Student: The target is a VWA-like domain-containing protein from Bacillales: MRWQRALLALLKERKDQSIALAIDTSNRPSRPVLIQNIIKLFEKLRPDTLLVQADFKIRDVSPVGIATLKYFKHGKSSYTEVLEWAAAQKIDTLFYITDVTGYFYEELEVNYEVFWLVPDDYMPRVPFGKLIRVA

The starting binder is a nanobody: QVQLQESGGGLVQAGGSLRLSCAASERISSINSMGWYRQAPGKEREFVATIYRRGNTAYADSVKGRFTISRDNAKNTVYLQMNSLKPEDTAVYYCAAYLYRDDEWYTYWGQGTQVTVSS

A model of the two together, with the target as the first chain:
């Protein structure tokens, strides 16, 4: 339960912030129940969280409580549109569920907090933000 | 208890405009975020727009560029300006408020206001 306590603390500290939760839908998840549990935690702790579904482009933006997940099978992902969307919407903190194998545009300026939620056993490297293993 | 009262719905031709209002029973500067949702007959309720306490906003892709959420703290009211309306915008529009109080999140809903866009 270490990751649940970490997310609880982060969300409580940011109660006055705008929060978005992005999910990489380029492939079916290897651990779909884990993904559902993460989403349920945000729904309980921050029901106003915007859930962003994206592969190489944004497919949906919905509140976390009413979103229906739609996964693809092609495996192509890029973080650029979500990161630009979050900047344009002035999101204070972005959480991103991904295995961190998507495309990073290295010249992109990110001036808000990003937490990468990795639902796998390995610890990938990220060019910015903070990584939380949720497995 | 936050009470929310919507107004401004009605019948409008495609391409027209409407402005929805949502009056809150508490100071909206104390509410963490407020938003608009809509539900068409036989469909699930969907997100339209949100405004946060800090004033930043977010929109569903289907309404981006056509709808604008705003607020007036002095009037304790959140607005949804709807332009370039389409028949697919026909729905009951609900105001929602999200409040963090006493270590808990609370969600409050208005009664809804009907918007009908004729072709």
């Amino acid at each position: 339960m270490r990751w649940q306590r970490a997310l609880l603390a982060l969300l409580k500290e940011r109660k006055d912030q705008s929060i978005a939760l992005a999910i990489d839908t380029s492939n079916r998840p290897s651990r779909p129940v884990l993904i559902q549990n993460i989403i349920k935690l945000f729904e309980k702790l921050r029901p106003d969280t915007l859930l962003v579904q994206a592969d190489f482009k944004i497919r949906d933006v919905s509140p976390v409580g009413i979103a229906t997940l739609k996964y693809f099978k092609h495996g192509k992902s890029s973080y650029t549109e979500v990161l630009e969307w979050a900047a344009a919407q002035k999101i204070d903190t972005l959480f991103y569920i991904t295995d961190v194998t998507g495309y990073f545009y290295e010249e992109l300026e990110v001036n808000y907090e990003v937490f990468w939620l990795v639902p796998d056993d390995y610890m990938p490297r990220v060019p910015f933000g903070k990584l939380i293993r949720v497995a | 208890q936050v009470q929310l009262q919507e107004s401004g719905g009605g019948l409008v031709q495609a391409g027209g405009s409407l402005r929805l209002s949502c009056a809150a029973s508490e100071r909206i500067s104390s509410i963490n975020s407020m938003g608009w949702y809509r539900q068409a007959p036989g469909k699930e309720r969907e997100f339209v727009a949100t405004i946060y306490r800090r004033g930043n906003t977010a929109y569903a892709d289907s309404v981006k560029g056509r709808f604008t959420i705003s607020r007036d703290n002095a009037k304790n009211t959140v607005y949804l300006q709807m332009n370039s309306l389409k028949p697919e915008d026909t729905a009951v529009y609900y105001c929602a408020a999200y409040l963090y109080r006493d270590d808990e999140w609370y969600t409050y809903w208005g009664q809804g206001t009907q918007v009908t866009v004729s072709s």

How does it sit on the target?

Tutor: Every structure and outcome here is a computational prediction, with no assay behind it. Numbering runs sequentially along each chain, not by an antibody scheme.

In the binder's CDR3, W105 lies against target K15, L45, R46 and P47, while Y98 covers target P47 and D48. In CDR2, R53 and R54 form salt bridges with target D16 and D92. CDR1 adds hydrogen bonds, and framework F47 rests on a hydrophobic patch of target L50, V61 and P63.

Student: What happens with Y52K/N56D? Binder Y52 leans on target S18, while N56 hydrogen-bonds to that serine and the backbone of target K90.

Tutor: The variant ranks far worse, with no reliable pose. Two new charges may be hard to accommodate where neutral side chains meet the target, though their effects cannot be separated.

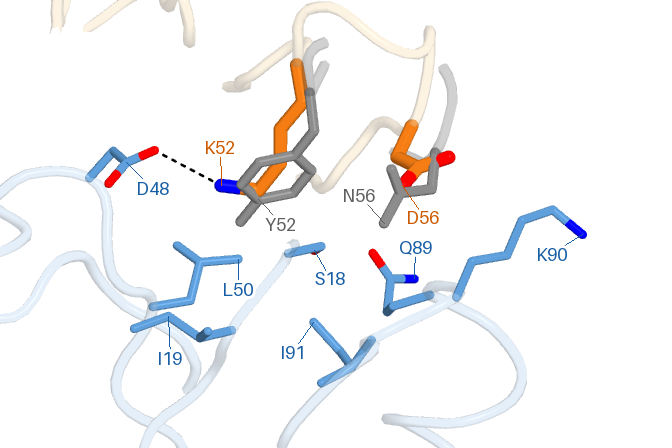
Y52K/N56D is shown near target S18, D48 and K90, with old side chains gray, new ones orange and target residues blue. The close-ups each come from a single predicted structure, whose polar contacts are dashed; the text goes by what most predictions agree on, which may be fewer bonds.

Student: And S33K/R54L? Binder S33 hydrogen-bonds to target D48, and R54 pairs with target D92.

Tutor: The modelled interface deteriorates sharply, and the binder's placement becomes uncertain. Leucine cannot form a salt bridge, and lysine may be too long for the serine's space.

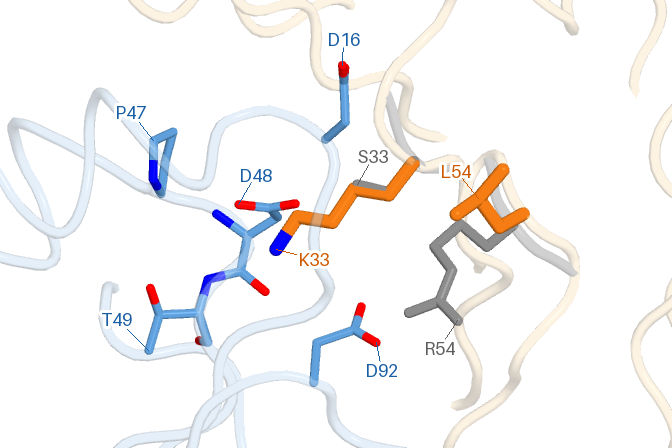
S33K/R54L is laid onto the earlier design's pose, near target D16, D48 and D92.

Student: What about T57Q/Y98R? Binder T57 grazes target Q89, and Y98 covers target P47 and D48.

Tutor: This ranks worse. Q57 still only grazes its neighbor, while R98 keeps both contacts and adds a hydrogen bond to the backbone of target P47. Elsewhere, binder Y52 changes partners and N32 loses its hydrogen bonds, so the rearrangement may cost more than it gains.

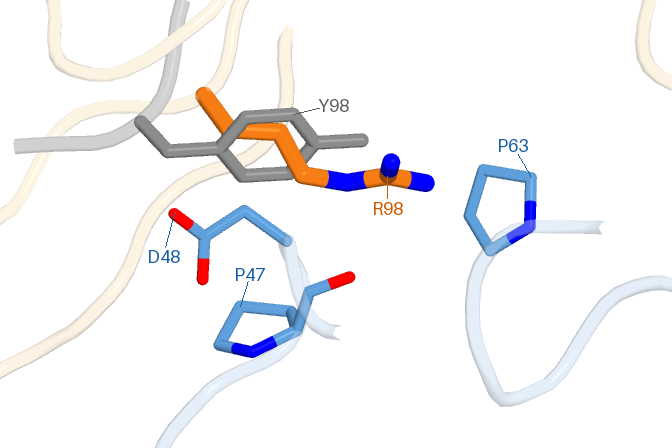
Y98R is shown with target P47, D48 and P63.

Student: How does R53K/R54K fare? These arginines form the salt bridges to target D16 and D92.

Tutor: The modelled interface improves, and this becomes the parent sequence, the one subsequent substitutions build on. Both lysines keep the salt bridges, so the contacts do not explain the gain.

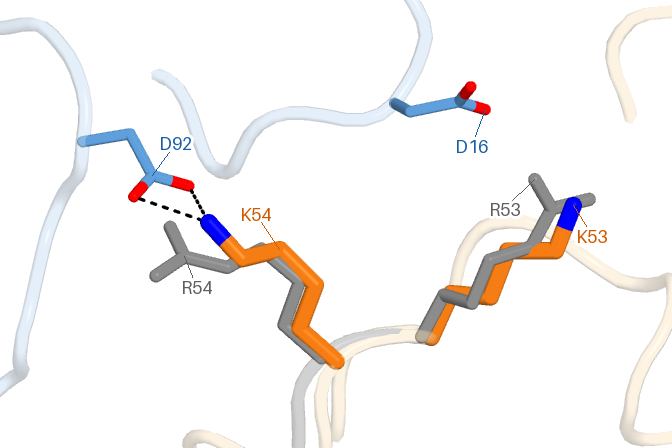
R53K/R54K is shown with target D16 and D92.

Student: What if K54R restores one arginine, where lysine now pairs with target D92?

Tutor: The ranking is about level, and the parent sequence keeps K54. Arginine makes the same salt bridge. Either cation seems to serve here, which suggests the preceding gain owes more to R53K.

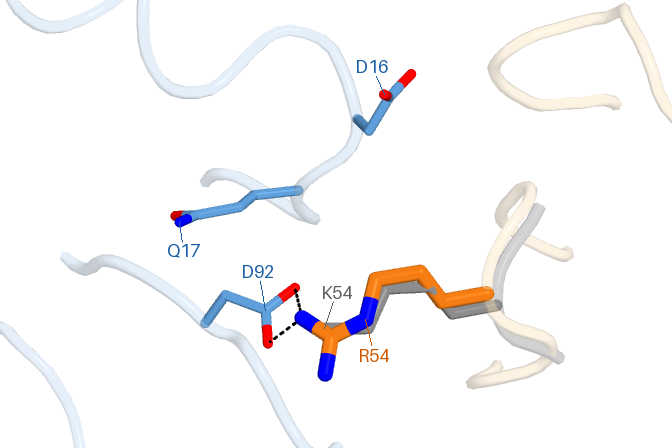
K54R is shown with target D16, Q17 and D92.

Student: What does N56W/W105I do? Binder N56 hydrogen-bonds to target S18 and K90. W105 spans target K15 and L45 through P47, hydrogen-bonding to the L45 backbone.

Tutor: It ranks far worse, and no dependable pose emerges. Isoleucine lacks the indole's broad face and hydrogen-bond donor, while tryptophan may crowd position 56. Either could be responsible.

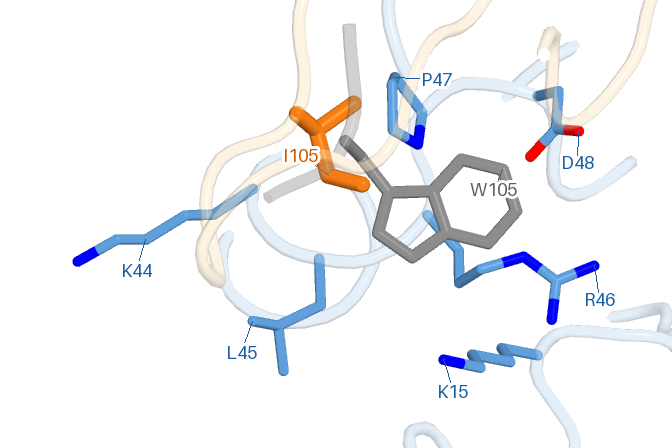
W105I is shown with target K15, L45, R46 and P47.

Student: And K54Q/Y100K? Binder K54 pairs with target D92, and Y100 rests against target K15.

Tutor: The modelled interface deteriorates greatly, leaving the pose unresolved. Both substitutions are plausibly unfavorable in charge: one removes a cation beside an aspartate, and the other adds one beside a lysine.

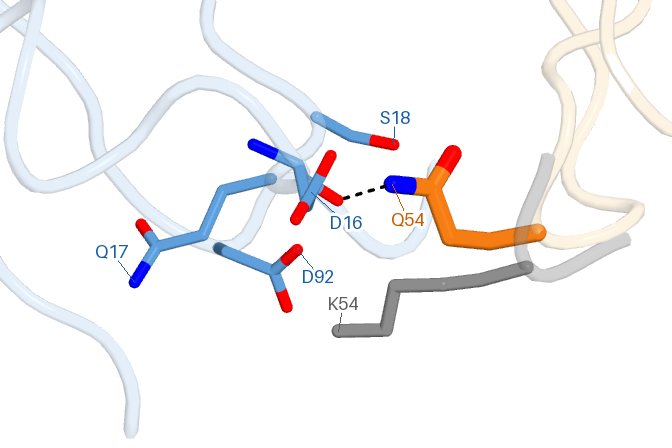
K54Q is shown with target D16, S18 and D92.

Student: What about Y98I, replacing the ring over target P47 and D48?

Tutor: That ranks better and becomes the parent sequence. I98 contacts the same pair. Binder Y52 shifts from target S18 to L50 and the D48 backbone, and binder F47 gains target S62, although CDR1 loses two hydrogen bonds. A smaller hydrophobic side chain may let the neighboring surfaces settle together.

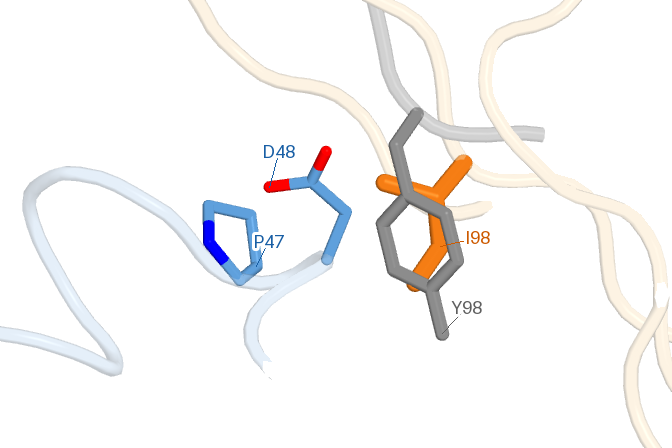
Y98I is shown with target P47 and D48.

Student: How does Y100T compare, given that the tyrosine lies against target K15?

Tutor: It ranks worse. Threonine makes no lasting target contact, probably because it cannot reach the lysine's hydrocarbon stem as a ring can.

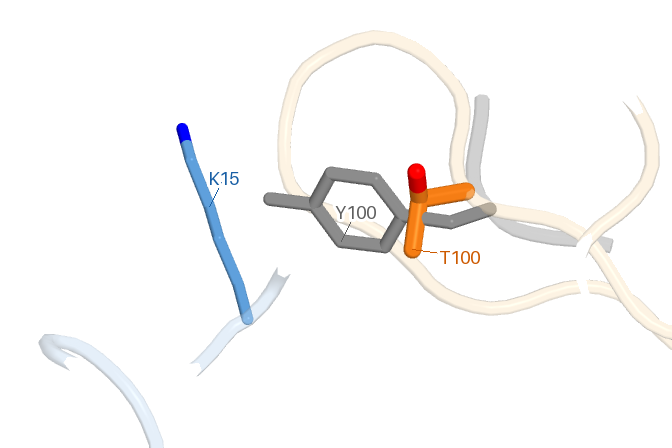
Y100T is shown with target K15.

Student: And K54R/W105Y? Binder K54 pairs with target D92, while W105 now covers target R46, P47 and D48 and bonds to the L45 backbone.

Tutor: The modelled interface deteriorates markedly. R54 keeps the salt bridge. Y105 lies along target L45 through P47 and hydrogen-bonds to R46, but the bond to the L45 backbone disappears. That loss may matter, though this pair does not isolate it.

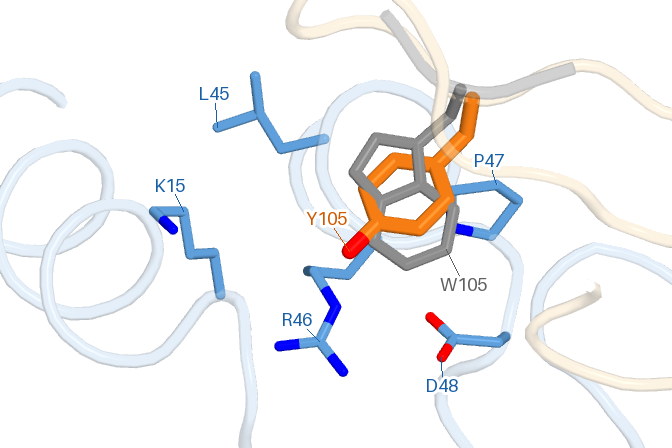
W105Y is shown with target L45, R46, P47 and D48.

Student: What comes of A58R? The alanine sits against target L50.

Tutor: The variant ranks far worse and has no trustworthy pose. A long, charged side chain probably fits poorly against this hydrophobic patch.

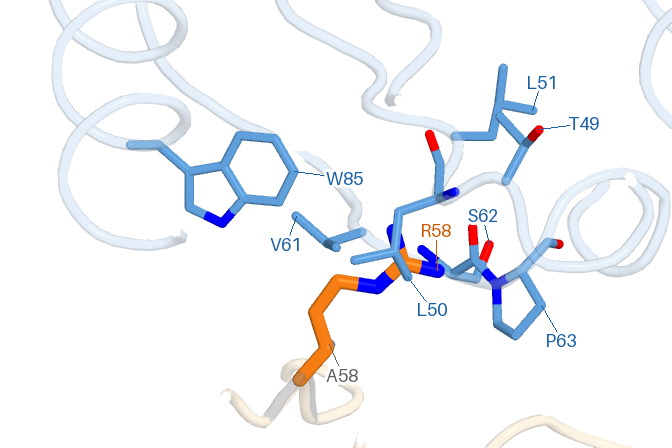
A58R is laid onto the earlier design's pose, near target L50, V61 and P63.

Student: What about Y52N/I98H? Binder Y52 contacts target D48 and L50, with a hydrogen bond to the D48 backbone, and I98 covers target P47 and D48.

Tutor: Here the modelled interface deteriorates. N52 merely brushes target S18, and H98 retains only target P47. Thinner packing around target D48 is a likely cause, and either substitution could contribute.

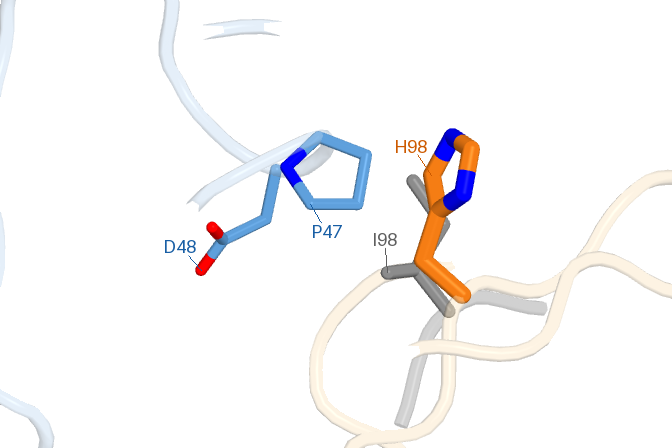
I98H is shown with target P47 and D48.

Student: And W105Y alone, replacing the indole that covers target R46 through D48 and bonds to the L45 backbone?

Tutor: It ranks worse. Tyrosine lies along target L45 through P47 and hydrogen-bonds to target R46 and the K15 backbone, yet these apparently cannot replace tryptophan's fit and backbone bond. The drop is larger with K54R included, so that arginine may carry a cost in some settings.

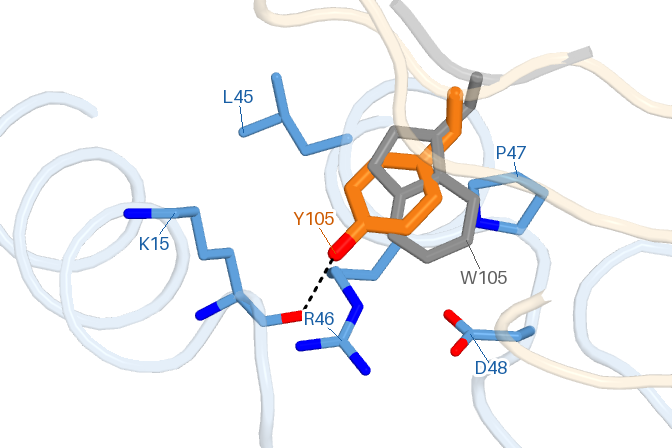
W105Y is shown with target K15, L45, R46 and P47.

Student: How does N32S/K54N do? Binder N32 now has no steady partner, while K54 pairs with target D92.

Tutor: The ranking is worse. S32 gains a hydrogen bond to target D48, but N54 only skims target S18 and Q89. The lost salt bridge probably outweighs the new bond.

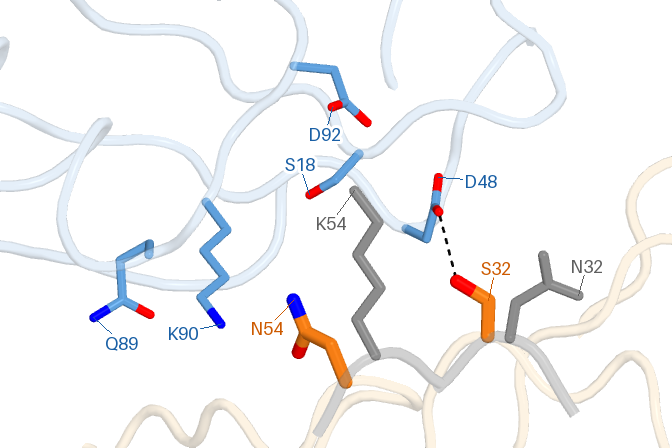
N32S/K54N is shown with target S18, D48, Q89 and D92.

Student: And S33N/K54H? Binder S33 just reaches target D48, and K54 has its bridge to target D92.

Tutor: The modelled interface deteriorates. N33 stays at the margin, and H54 holds no consistent contact. Histidine is shorter than lysine and mostly uncharged, which again points to the missing salt bridge.

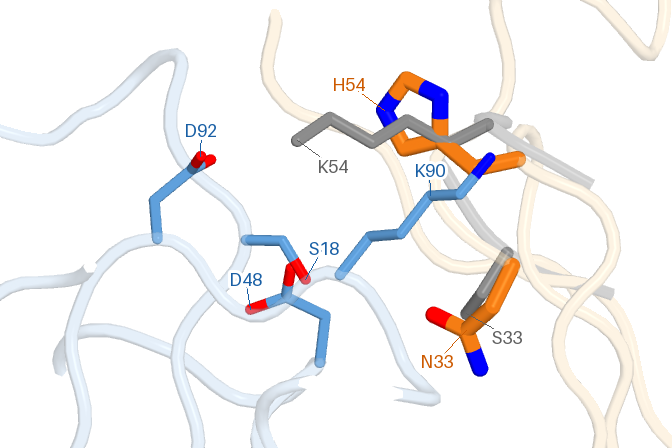
S33N/K54H is shown with target S18, D48, K90 and D92.

Student: What does Y100D/W105S do? These rings cover target K15 and the stretch from target R46 to D48, with W105 also bonding to the target L45 backbone.

Tutor: It ranks far worse, and the binder cannot be placed with confidence. Two small polar residues probably remove much of CDR3's packing surface.

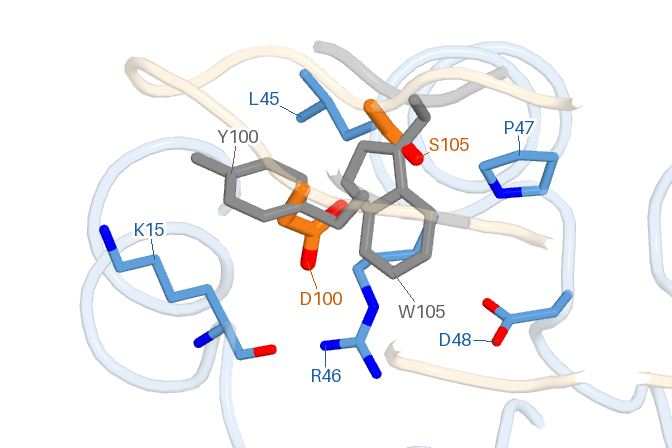
Y100D/W105S is shown with target K15 and L45 through D48.

Student: What about A58V/Y59L? Binder A58 meets target L50, and Y59 lightly touches target V61.

Tutor: The modelled interface improves, making this the parent sequence. V58 reaches both target L50 and V61, L59 has no stable target contact, and binder Y52 loses its hydrogen bond to target D48. Valine plausibly fills the hydrophobic patch better, but Y59L may contribute too.

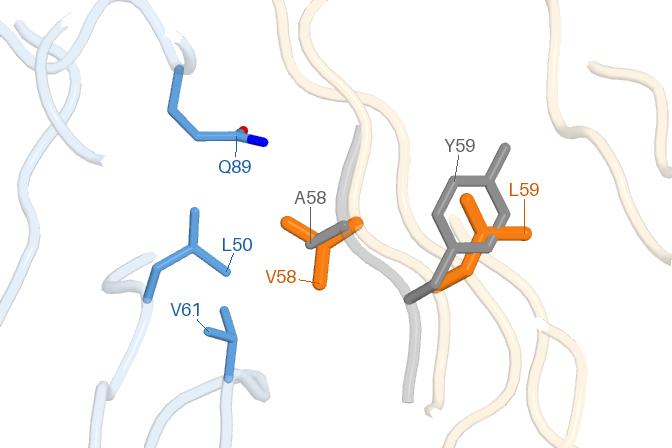
A58V/Y59L is shown with target L50, V61 and Q89.

Student: And K54R/Y100V? Besides pairing with target D92, binder K54 now lies against target K90 and bonds to its backbone. Y100 rests on target K15.

Tutor: This variant ranks far worse. R54 keeps only the salt bridge, and V100 has no steady contact. Binder D103 gains a salt bridge to target K15, while the backbone of binder T57 loses a hydrogen bond to target Q89. Losing the ring and loosening CDR2 may both count.

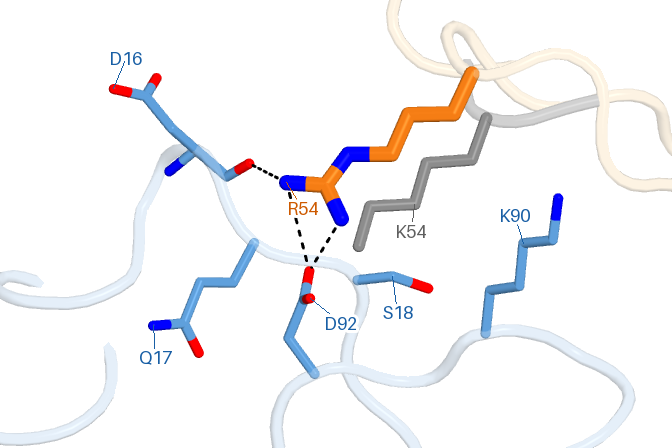
K54R is shown with target S18, K90 and D92.

Student: Which design ranks best overall?

Tutor: The one carrying R53K/R54K/A58V/Y59L/Y98I: QVQLQESGGGLVQAGGSLRLSCAASERISSINSMGWYRQAPGKEREFVATIYKKGNTVLADSVKGRFTISRDNAKNTVYLQMNSLKPEDTAVYYCAAILYRDDEWYTYWGQGTQVTVSS

It ranks far better than the start, and its interface is predicted with confidence.

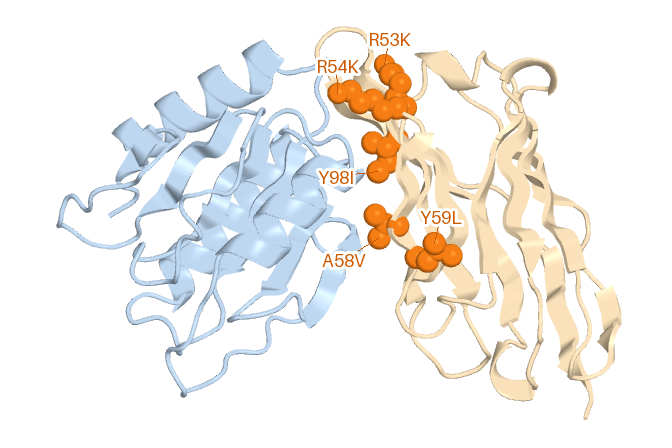
The whole final complex is shown with the target pale blue, the binder pale orange and side chains that differ from the start as orange spheres.

Student: So what does this target want from a binder?

Tutor: In CDR3, the predictions favor tryptophan at 105, covering target R46 through D48 and bonding to the L45 backbone, and tyrosine at 100 against target K15. At 98 they favor compact, hydrophobic isoleucine over target P47 and D48.

Across the target's L50, V61 and P63 patch, they favor nonpolar packing from binder F47, Y52 and V58, although F47 is never varied and V58 appears only alongside L59. At the polar edge, they favor a cation at 54 for target D92, with lysine also reaching target K90, while binder N56 and the T57 backbone hydrogen-bond to target Q89. Lysine also seems preferred at 53, for reasons the contacts leave unclear.

The predictions argue against shrinking the rings at 100 and 105 or putting arginine at 58. Removing the charge at 54 and replacing Y52 or N56 also look unfavorable, though that evidence comes only from paired substitutions. An extra hydrogen bond elsewhere does not appear to compensate for losing these contacts.